# Interface mutations in a minibinder against HisH

The target is the bacterial imidazole glycerol phosphate synthase subunit HisH.

Target sequence: MAEPRPVLLLDYGVGNLASVQRALEHAGARVTVSADVDDRSPILLPGVGAFGAAVDKLGARFGELQQVARAGRPLLGICLGMQLLFDQSHEHGVHRGLGLVPGTVEALPKDVVVPHMGWAATSGGDVVYFCHSFGVRPGPHTTSTVEHGGRWTAAVRKDSVAGFQFHPEKSGATGLSLLRGWVAGLPT

Starting binder sequence: MKKIDWKKQFEEIKKKSKEDDWTKQDLIDFKNDIIEMKKYEDIVDEEEFQEYLILFKKFIKVKN

This is the structural model for those sequences.
């Protein structure tokens, strides 16, 4: 049996990490939950809640994440963690993001139910769980989209950086398969 | 502006939990994540949300 792949699940004080940790472990990761960015582990950046508050809570780790990701460290952002990967967010003001993927986080349109909450099919046919009030329009690094008052980024990949707007840890076997794909693709 | 229908949300969660064989712990974590996310939404009928939580907690208790 292959050894589990090390993954740092970054705990910067947002969200409940238990289900993400369990899903990563089922996907073949050896998970370390830590507030500190280490010198080599692939990183899962989780998050729920307000973009600006998450930036504040990241603190010094904001610059550390930029530095290690630009050096090729694998980084997967989930939900708010995906949104943090982009240039900026317009959620309650204007907040600078990590700038790892070009794009802007913006409000979902007011003529649909907001937040976008529930199971929806991505452009690739995966049915996954969404729970978000802001999104990113498709761009050059978007790998799948979802329809909810137009087209929105569901997944993104640029170099070693990836993101899911949906919650794979809440998406059953489909979500686990997507996490397994990410874990299996990590450098040995 | 359309608002979340918590009764519909609960029925969808029940359906998915059965289809995907969720554990009791999966349901507990899902409930807690919904409670956390609700803190960031202005547009909730509080009475309807509390009724939803009662139903959700009862569903968790009988899950086994």
């Amino acid at each position: 049996m292959a050894e589990p792949r090390p993954v740092l699940l970054l705990d910067y004080g947002v969200g409940n990490l238990a289900s993400v940790q369990r899903a990563l472990e089922h996907a073949g990761a050896r998970v370390t939950v830590s507030a500190d960015v280490d010198d080599r582990s692939p990183i899962l950046l989780p998050g729920v809640g307000a973009f600006g508050a998450a930036v504040d809570k990241l603190g010094a780790r904001f610059g550390e994440l930029q530095q290690v990701a630009r050096a090729g460290r694998p980084l997967l952002g989930i939900c708010l963690g995906m949104q943090l990967l982009f240039d900026q967010s317009h959620e309650h003001g204007v907040h600078r993001g990590l700038g790892l993927v070009p794009g802007t986080v913006e409000a979902l349109p007011k003529d649909v139910v907001v937040p976008h909450m529930g199971w929806a099919a991505t452009s690739g046919g995966d049915v996954v769980y969404f729970c978000h009030s802001f999104g990113v329009r498709p761009g050059p690094h978007t790998t799948s989209t979802v329809e909810h008052g137009g087209r929105w980024t569901a997944a993104v990949r640029k170099d070693s950086v990836a993101g899911f707007q949906f919650h794979p840890e809440k998406s059953g076997a489909t979500g686990l398969s997507l996490l397994r794909g990410w874990v299996a693709g990590l450098p040995t | 502006m359309k608002k979340i229908d918590w009764k519909k949300q609960f029925e969808e969660i029940k359906k998915k939990s059965k289809e995907d064989d969720w554990t009791k712990q999966d349901l507990i974590d899902f409930k807690n994540d919904i409670i956390e996310m609700k803190k960031y939404e202005d547009i909730v009928d509080e009475e309807e949300f509390q009724e939803y939580l009662i139903l959700f907690k009862k569903f968790i208790k009988v899950k086994n």

All structures and binding outcomes here are computational predictions, and none has been measured.

## Helices 1 and 2 around target Trp119

Step 1 combines E12Q, D29N and F30V. Binder Glu12 touches target Trp119, Asp29 meets target Ser19 and forms a salt bridge with Arg22, and Phe30 lies against target Trp119, Tyr129 and Lys170. The takeaway is that predicted binding deteriorates sharply. The variant cannot be placed reliably on the target. Losing an aromatic ring or a charge pair could be responsible, but the effects are not separable.

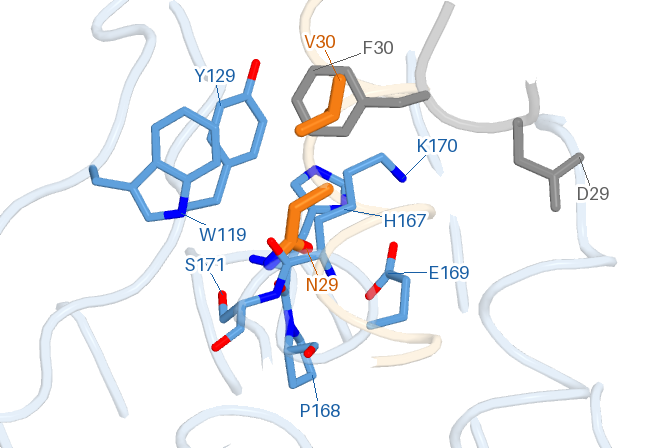
D29N and F30V overlaid on the earlier pose near target Trp119, Tyr129 and Lys170, with old side chains gray, new ones orange and target residues blue. These views use one predicted model apiece and draw its polar contacts as dashes; the text follows the consensus of the predictions, so the two can differ.

Step 2 makes E12R and Q25F, where binder Glu12 rests on target Trp119 and Gln25 grazes target Arg22. Computed against the running best, still the starting design, the outcome is strongly negative for binding. No dependable bound model emerges, so contacts cannot explain it.

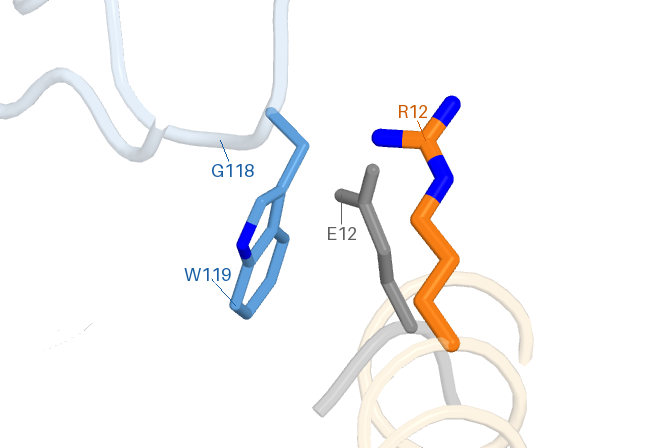
E12R overlaid on the earlier pose beside target Gly118 and Trp119.

Step 3, K16L, replaces a binder lysine lying against target Trp119. The predicted outcome is a large loss of binding. Leu16 still touches that ring, but binder Trp22, Asp29 and Met37 lose contact with target Trp119, Ser19 and Pro115, respectively. The branched side chain may shift how the binder sits.

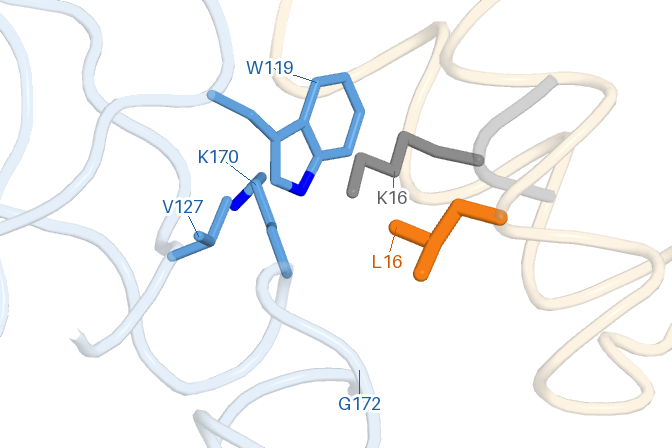
K16L with target Trp119, Val127, Lys170 and Gly172.

Step 4 introduces K16E, D20E and Y40F at residues that touch target Trp119, Gly172 and Gly49, respectively. The takeaway is that modelled binding holds steady, and the mutations are not kept. Those contacts persist and binder Glu20 adds a hydrogen bond to the backbone of target Ala173, while packing elsewhere is both gained and lost. A positive charge at binder position 16 appears dispensable.

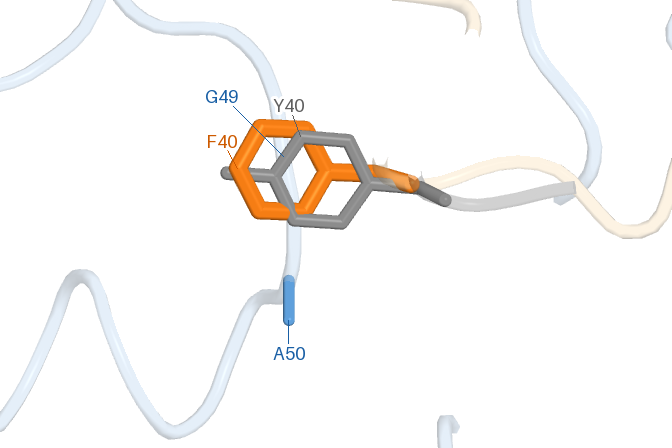
Y40F beside target Gly49 and Ala50.

Step 5 combines E12N, E36W and I43V. Binder Glu12 contacts target Trp119, Glu36 brushes target Val48, and Ile43 has no consistent partner. Computed against the running best, the outcome is strongly negative. The binder's placement becomes uncertain; a bulky tryptophan might crowd the interface, although any of the mutations could contribute.

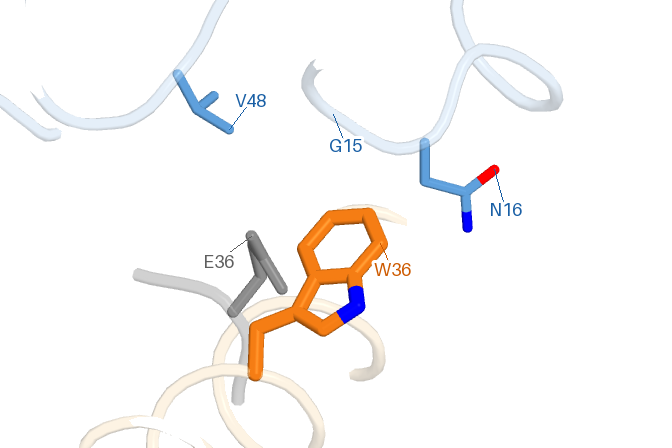
E36W overlaid on the earlier pose near target Gly15, Asn16 and Val48.

Step 6 is I13L, at another binder residue resting on target Trp119. The predicted outcome is a gain in binding, and the variant becomes the running best. Leu13 keeps that contact, while binder Lys2, Ile4 and Ile43 newly reach target Val112, Val113 and Pro115, respectively. Leucine suits a helix better than β-branched isoleucine and may let the binder settle closer to this target loop.

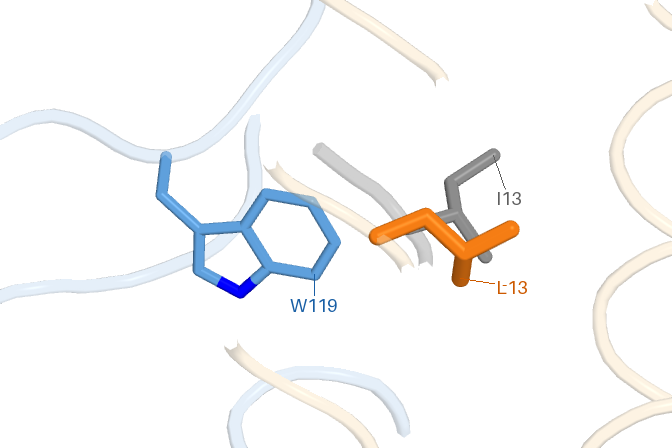
I13L beside target Trp119.

## The outer surface and the acidic patch of helix 2

Step 7 makes K7D and K57E, at binder lysines with no lasting target contact. The takeaway is that predicted binding holds steady, and neither mutation is retained. The new side chains also stay clear of the target, which probably explains the small effect of reversing their charge.

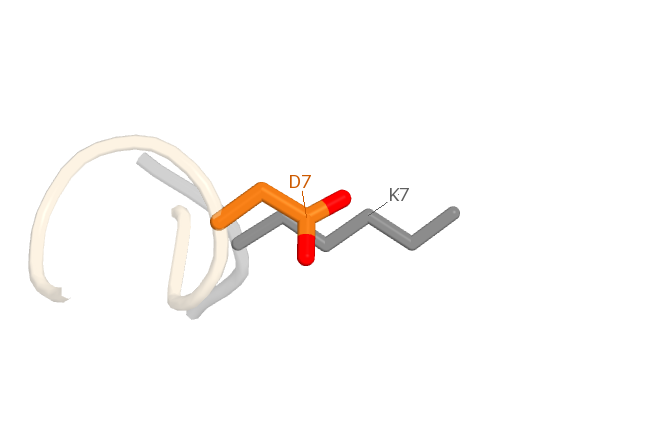
K7D, with no target residue close enough to be drawn.

Step 8 pairs D29E with D33N. Binder Asp29 forms a salt bridge with target Arg22, while Asp33 hydrogen-bonds to target Asn16 and lies against Lys170 in another salt bridge. Computed against the running best, the outcome is strongly negative, with no trustworthy bound arrangement. Asparagine cannot balance the lysine's charge, a plausible cause that this pair does not isolate.

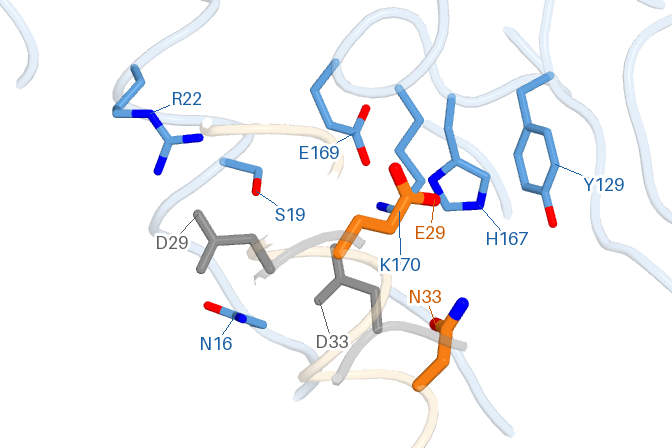
D33N and D29E overlaid on the earlier pose near target Asn16, Arg22 and Lys170.

Step 9 pairs D29E with K16M, changing the binder's partners for target Arg22 and Trp119, respectively. The predicted outcome is no real change in binding, and the running best stands. Binder Glu29 keeps the salt bridge, Met16 stays on the ring, and Glu12 gains a hydrogen bond to the backbone of target Trp119. This tolerance points toward D33N as the likelier problem in step 8.

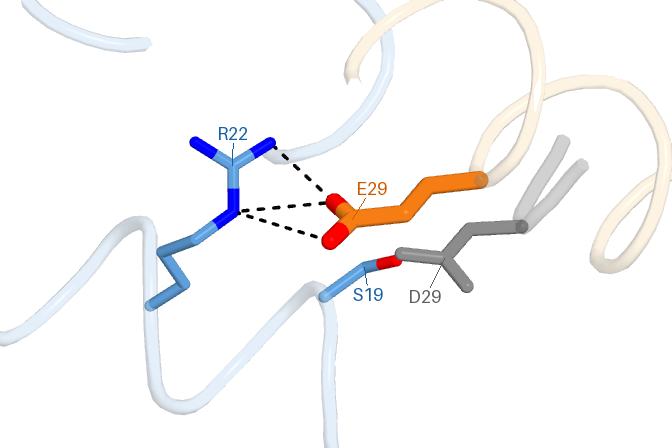
D29E with target Ser19 and Arg22.

## The end of helix 2 and the adjoining loop

Step 10 is M37H. In the running best, binder Met37 sits against target Cys131, His167 and Lys170. The takeaway is that computed binding holds steady, so the mutation is not adopted. His37 touches target Val48, Cys131 and His167 and hydrogen-bonds to the last, perhaps just offsetting the lost methionine packing.

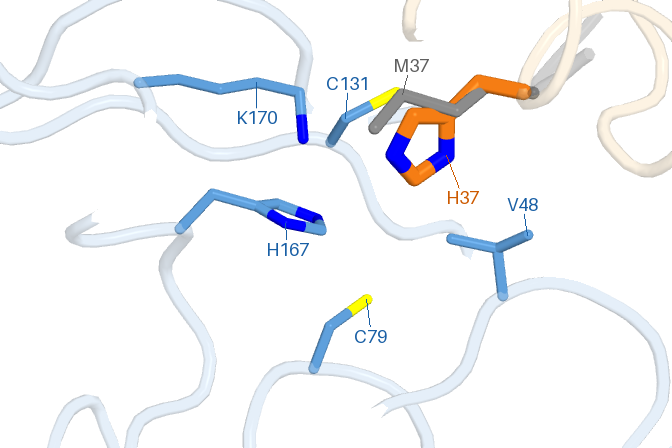
M37H among target Val48, Cys131, His167 and Lys170.

Step 11 combines E12D, M37H and I43G. Binder Glu12 touches target Trp119, Met37 sits as before, and Ile43 touches target Pro115. Computed against the running best, the outcome is positive for binding, and all three are carried forward. Asp12 stays on target Trp119, and His37 repeats its step 10 contacts. Gly43 only skims the target loop, while binder Val44 reaches target Pro115 and Asp20 reaches target Ala173. Glycine may let the binder loop rearrange. Since M37H alone is neutral, the gain seems to need at least one of the other mutations.

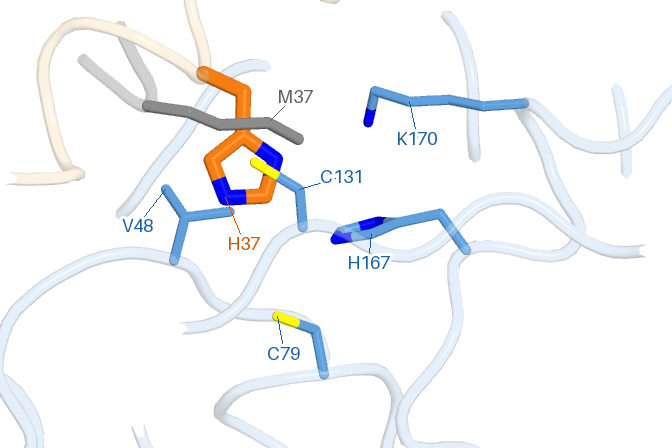
M37H with target Val48, Cys79, Cys131 and His167.

Step 12 makes H37D, E41M and E48K. Binder His37 lies among target Val48, Cys131 and His167; Glu41 touches target Pro115 and His132 and hydrogen-bonds to Ser133; binder Glu48 has no regular partner. The predicted outcome is a loss of binding, and the variant is dropped. Asp37 gains a salt bridge with target Lys170 but leaves Val48 and His167, Met41 meets target Pro115 and Met117, and binder Lys48 remains unengaged. The new charge pair may not repay the loss of the histidine ring.

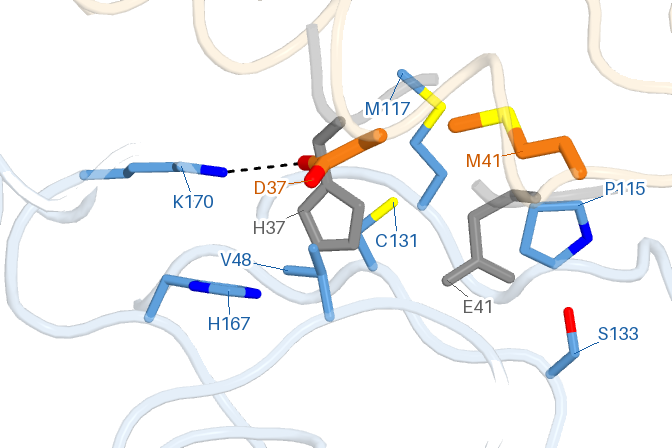
H37D and E41M near target Pro115, Met117, Cys131 and Lys170.

Step 13 pairs Y40F with E41M. Binder Tyr40 covers target Val48 and Gly49, and Glu41 contacts target Pro115, His132 and Ser133. The takeaway is that predicted binding improves, giving a new running best. Phe40 lies over target Gly49 and Ala50, and Met41 trades the hydrogen bond for contact with target Met117 alongside Pro115. Nonpolar side chains plausibly suit these nonpolar surfaces, though neither mutation is tested alone.

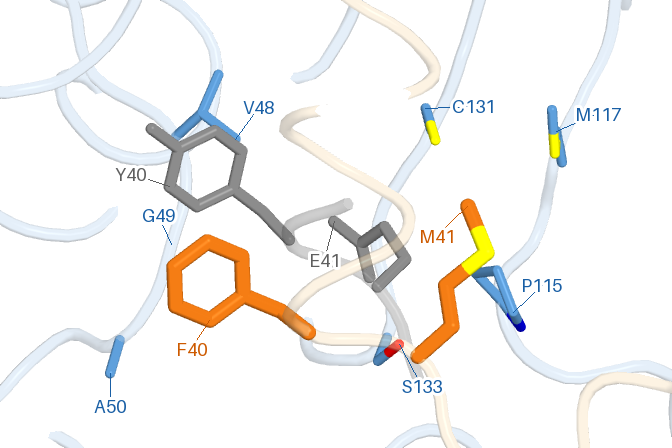
E41M and Y40F with target Gly49, Ala50, Pro115 and Met117.

## The aromatic center and its edges

Step 14, F30I, replaces the binder ring that meets target Trp119, Tyr129 and Lys170. Computed against the running best, the outcome is strongly negative. Ile30 reaches only target Lys170; binder Ile34 also loses target Tyr129, and Asp33 loses a hydrogen bond to target Ser19. A shorter, β-branched side chain apparently cannot span this aromatic surface, consistent with the F30V variant in step 1.

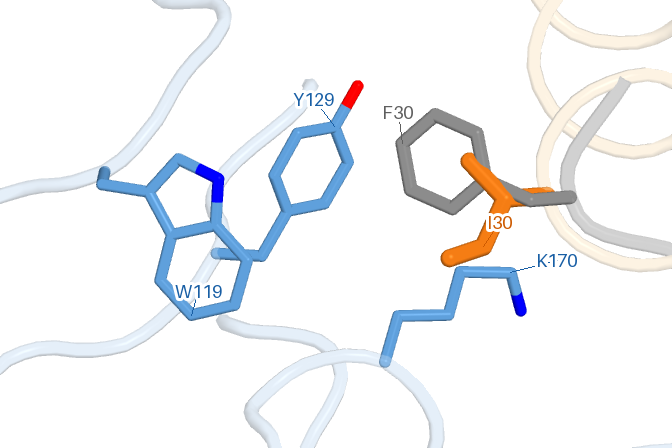
F30I with target Trp119, Tyr129 and Lys170.

Step 15 combines K18E, F40H and M41E. Binder Lys18 has no stable contact, Phe40 touches target Gly49 and Ala50, and Met41 touches target Pro115 and Met117. The predicted outcome is a loss of binding. Glu18 remains unengaged, His40 keeps only target Gly49, and Glu41 regains the hydrogen bond to target Ser133 but gives up Met117. This supports, without isolating, a preference for nonpolar packing here.

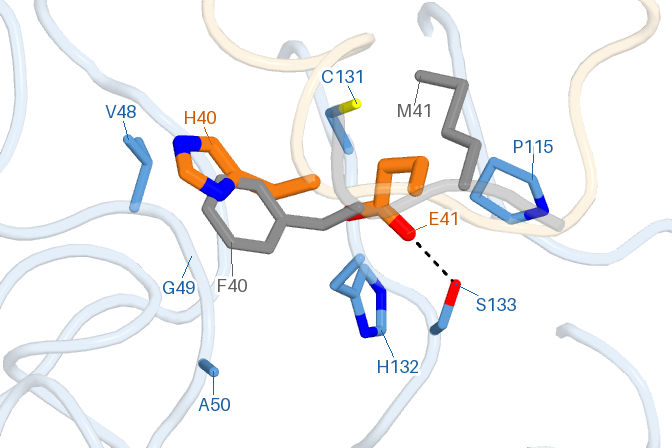
M41E and F40H near target Gly49, Ala50, Pro115 and Ser133.

Step 16 makes L13R, Q25R and N32H, at residues that now only brush target Trp119, Arg22 and Asn16, respectively. The takeaway is that modelled binding deteriorates. Arg13 lies on target Trp119 and hydrogen-bonds to the backbone of Lys170, but binder Trp22 and Phe30 both lose that tryptophan. Binder Arg25 approaches the like-charged target Arg22, and His32 remains marginal. Displaced aromatic packing and charge repulsion are both plausible causes.

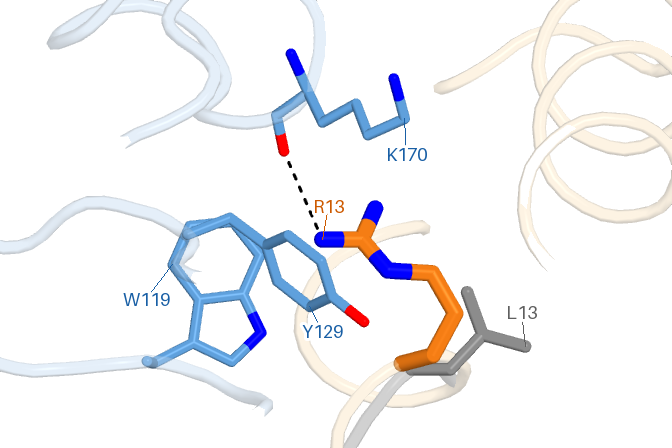
L13R with target Trp119, Tyr129 and Lys170.

## The whole interface

The overall best is the step 13 design, carrying E12D, I13L, M37H, Y40F, E41M and I43G. It is predicted to bind far better than the starting design, with a confidently modelled interface.

Final binder sequence: MKKIDWKKQFEDLKKKSKEDDWTKQDLIDFKNDIIEHKKFMDGVDEEEFQEYLILFKKFIKVKN

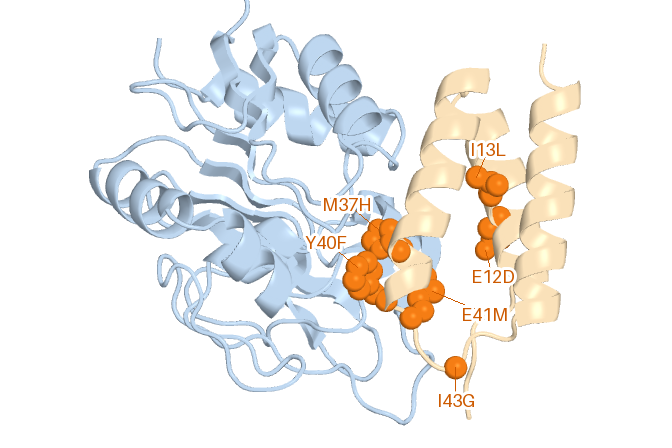
The final complex, with the target pale blue, the binder pale orange and side chains that differ from the start as orange spheres.

The predictions favor a binder that surrounds target Trp119, with Phe30 spanning it and target Tyr129, binder Trp22 alongside, and leucine at position 13. They favor acidic residues at binder positions 26 and 29 facing target Arg22, and at 33 facing target Lys170. Binder Ile4, Trp6, Ile34 and Met41 cover the nonpolar target stretch around Pro115 and Met117, whose backbone hydrogen-bonds to binder Gln9. Phe40 with Met41, and Asp12 with His37 and Gly43, are favored as binder combinations.

The clearest substitutions to avoid are a smaller, branched side chain at binder position 30 and leucine at 16. Grouped mutations argue more tentatively against neutralizing Asp33, arginine at 13 or 25, tryptophan at 36, aspartate at 37 and polar residues at 40 and 41. Added hydrogen bonds or salt bridges bring no predicted gain in the variants that give up central packing to make them.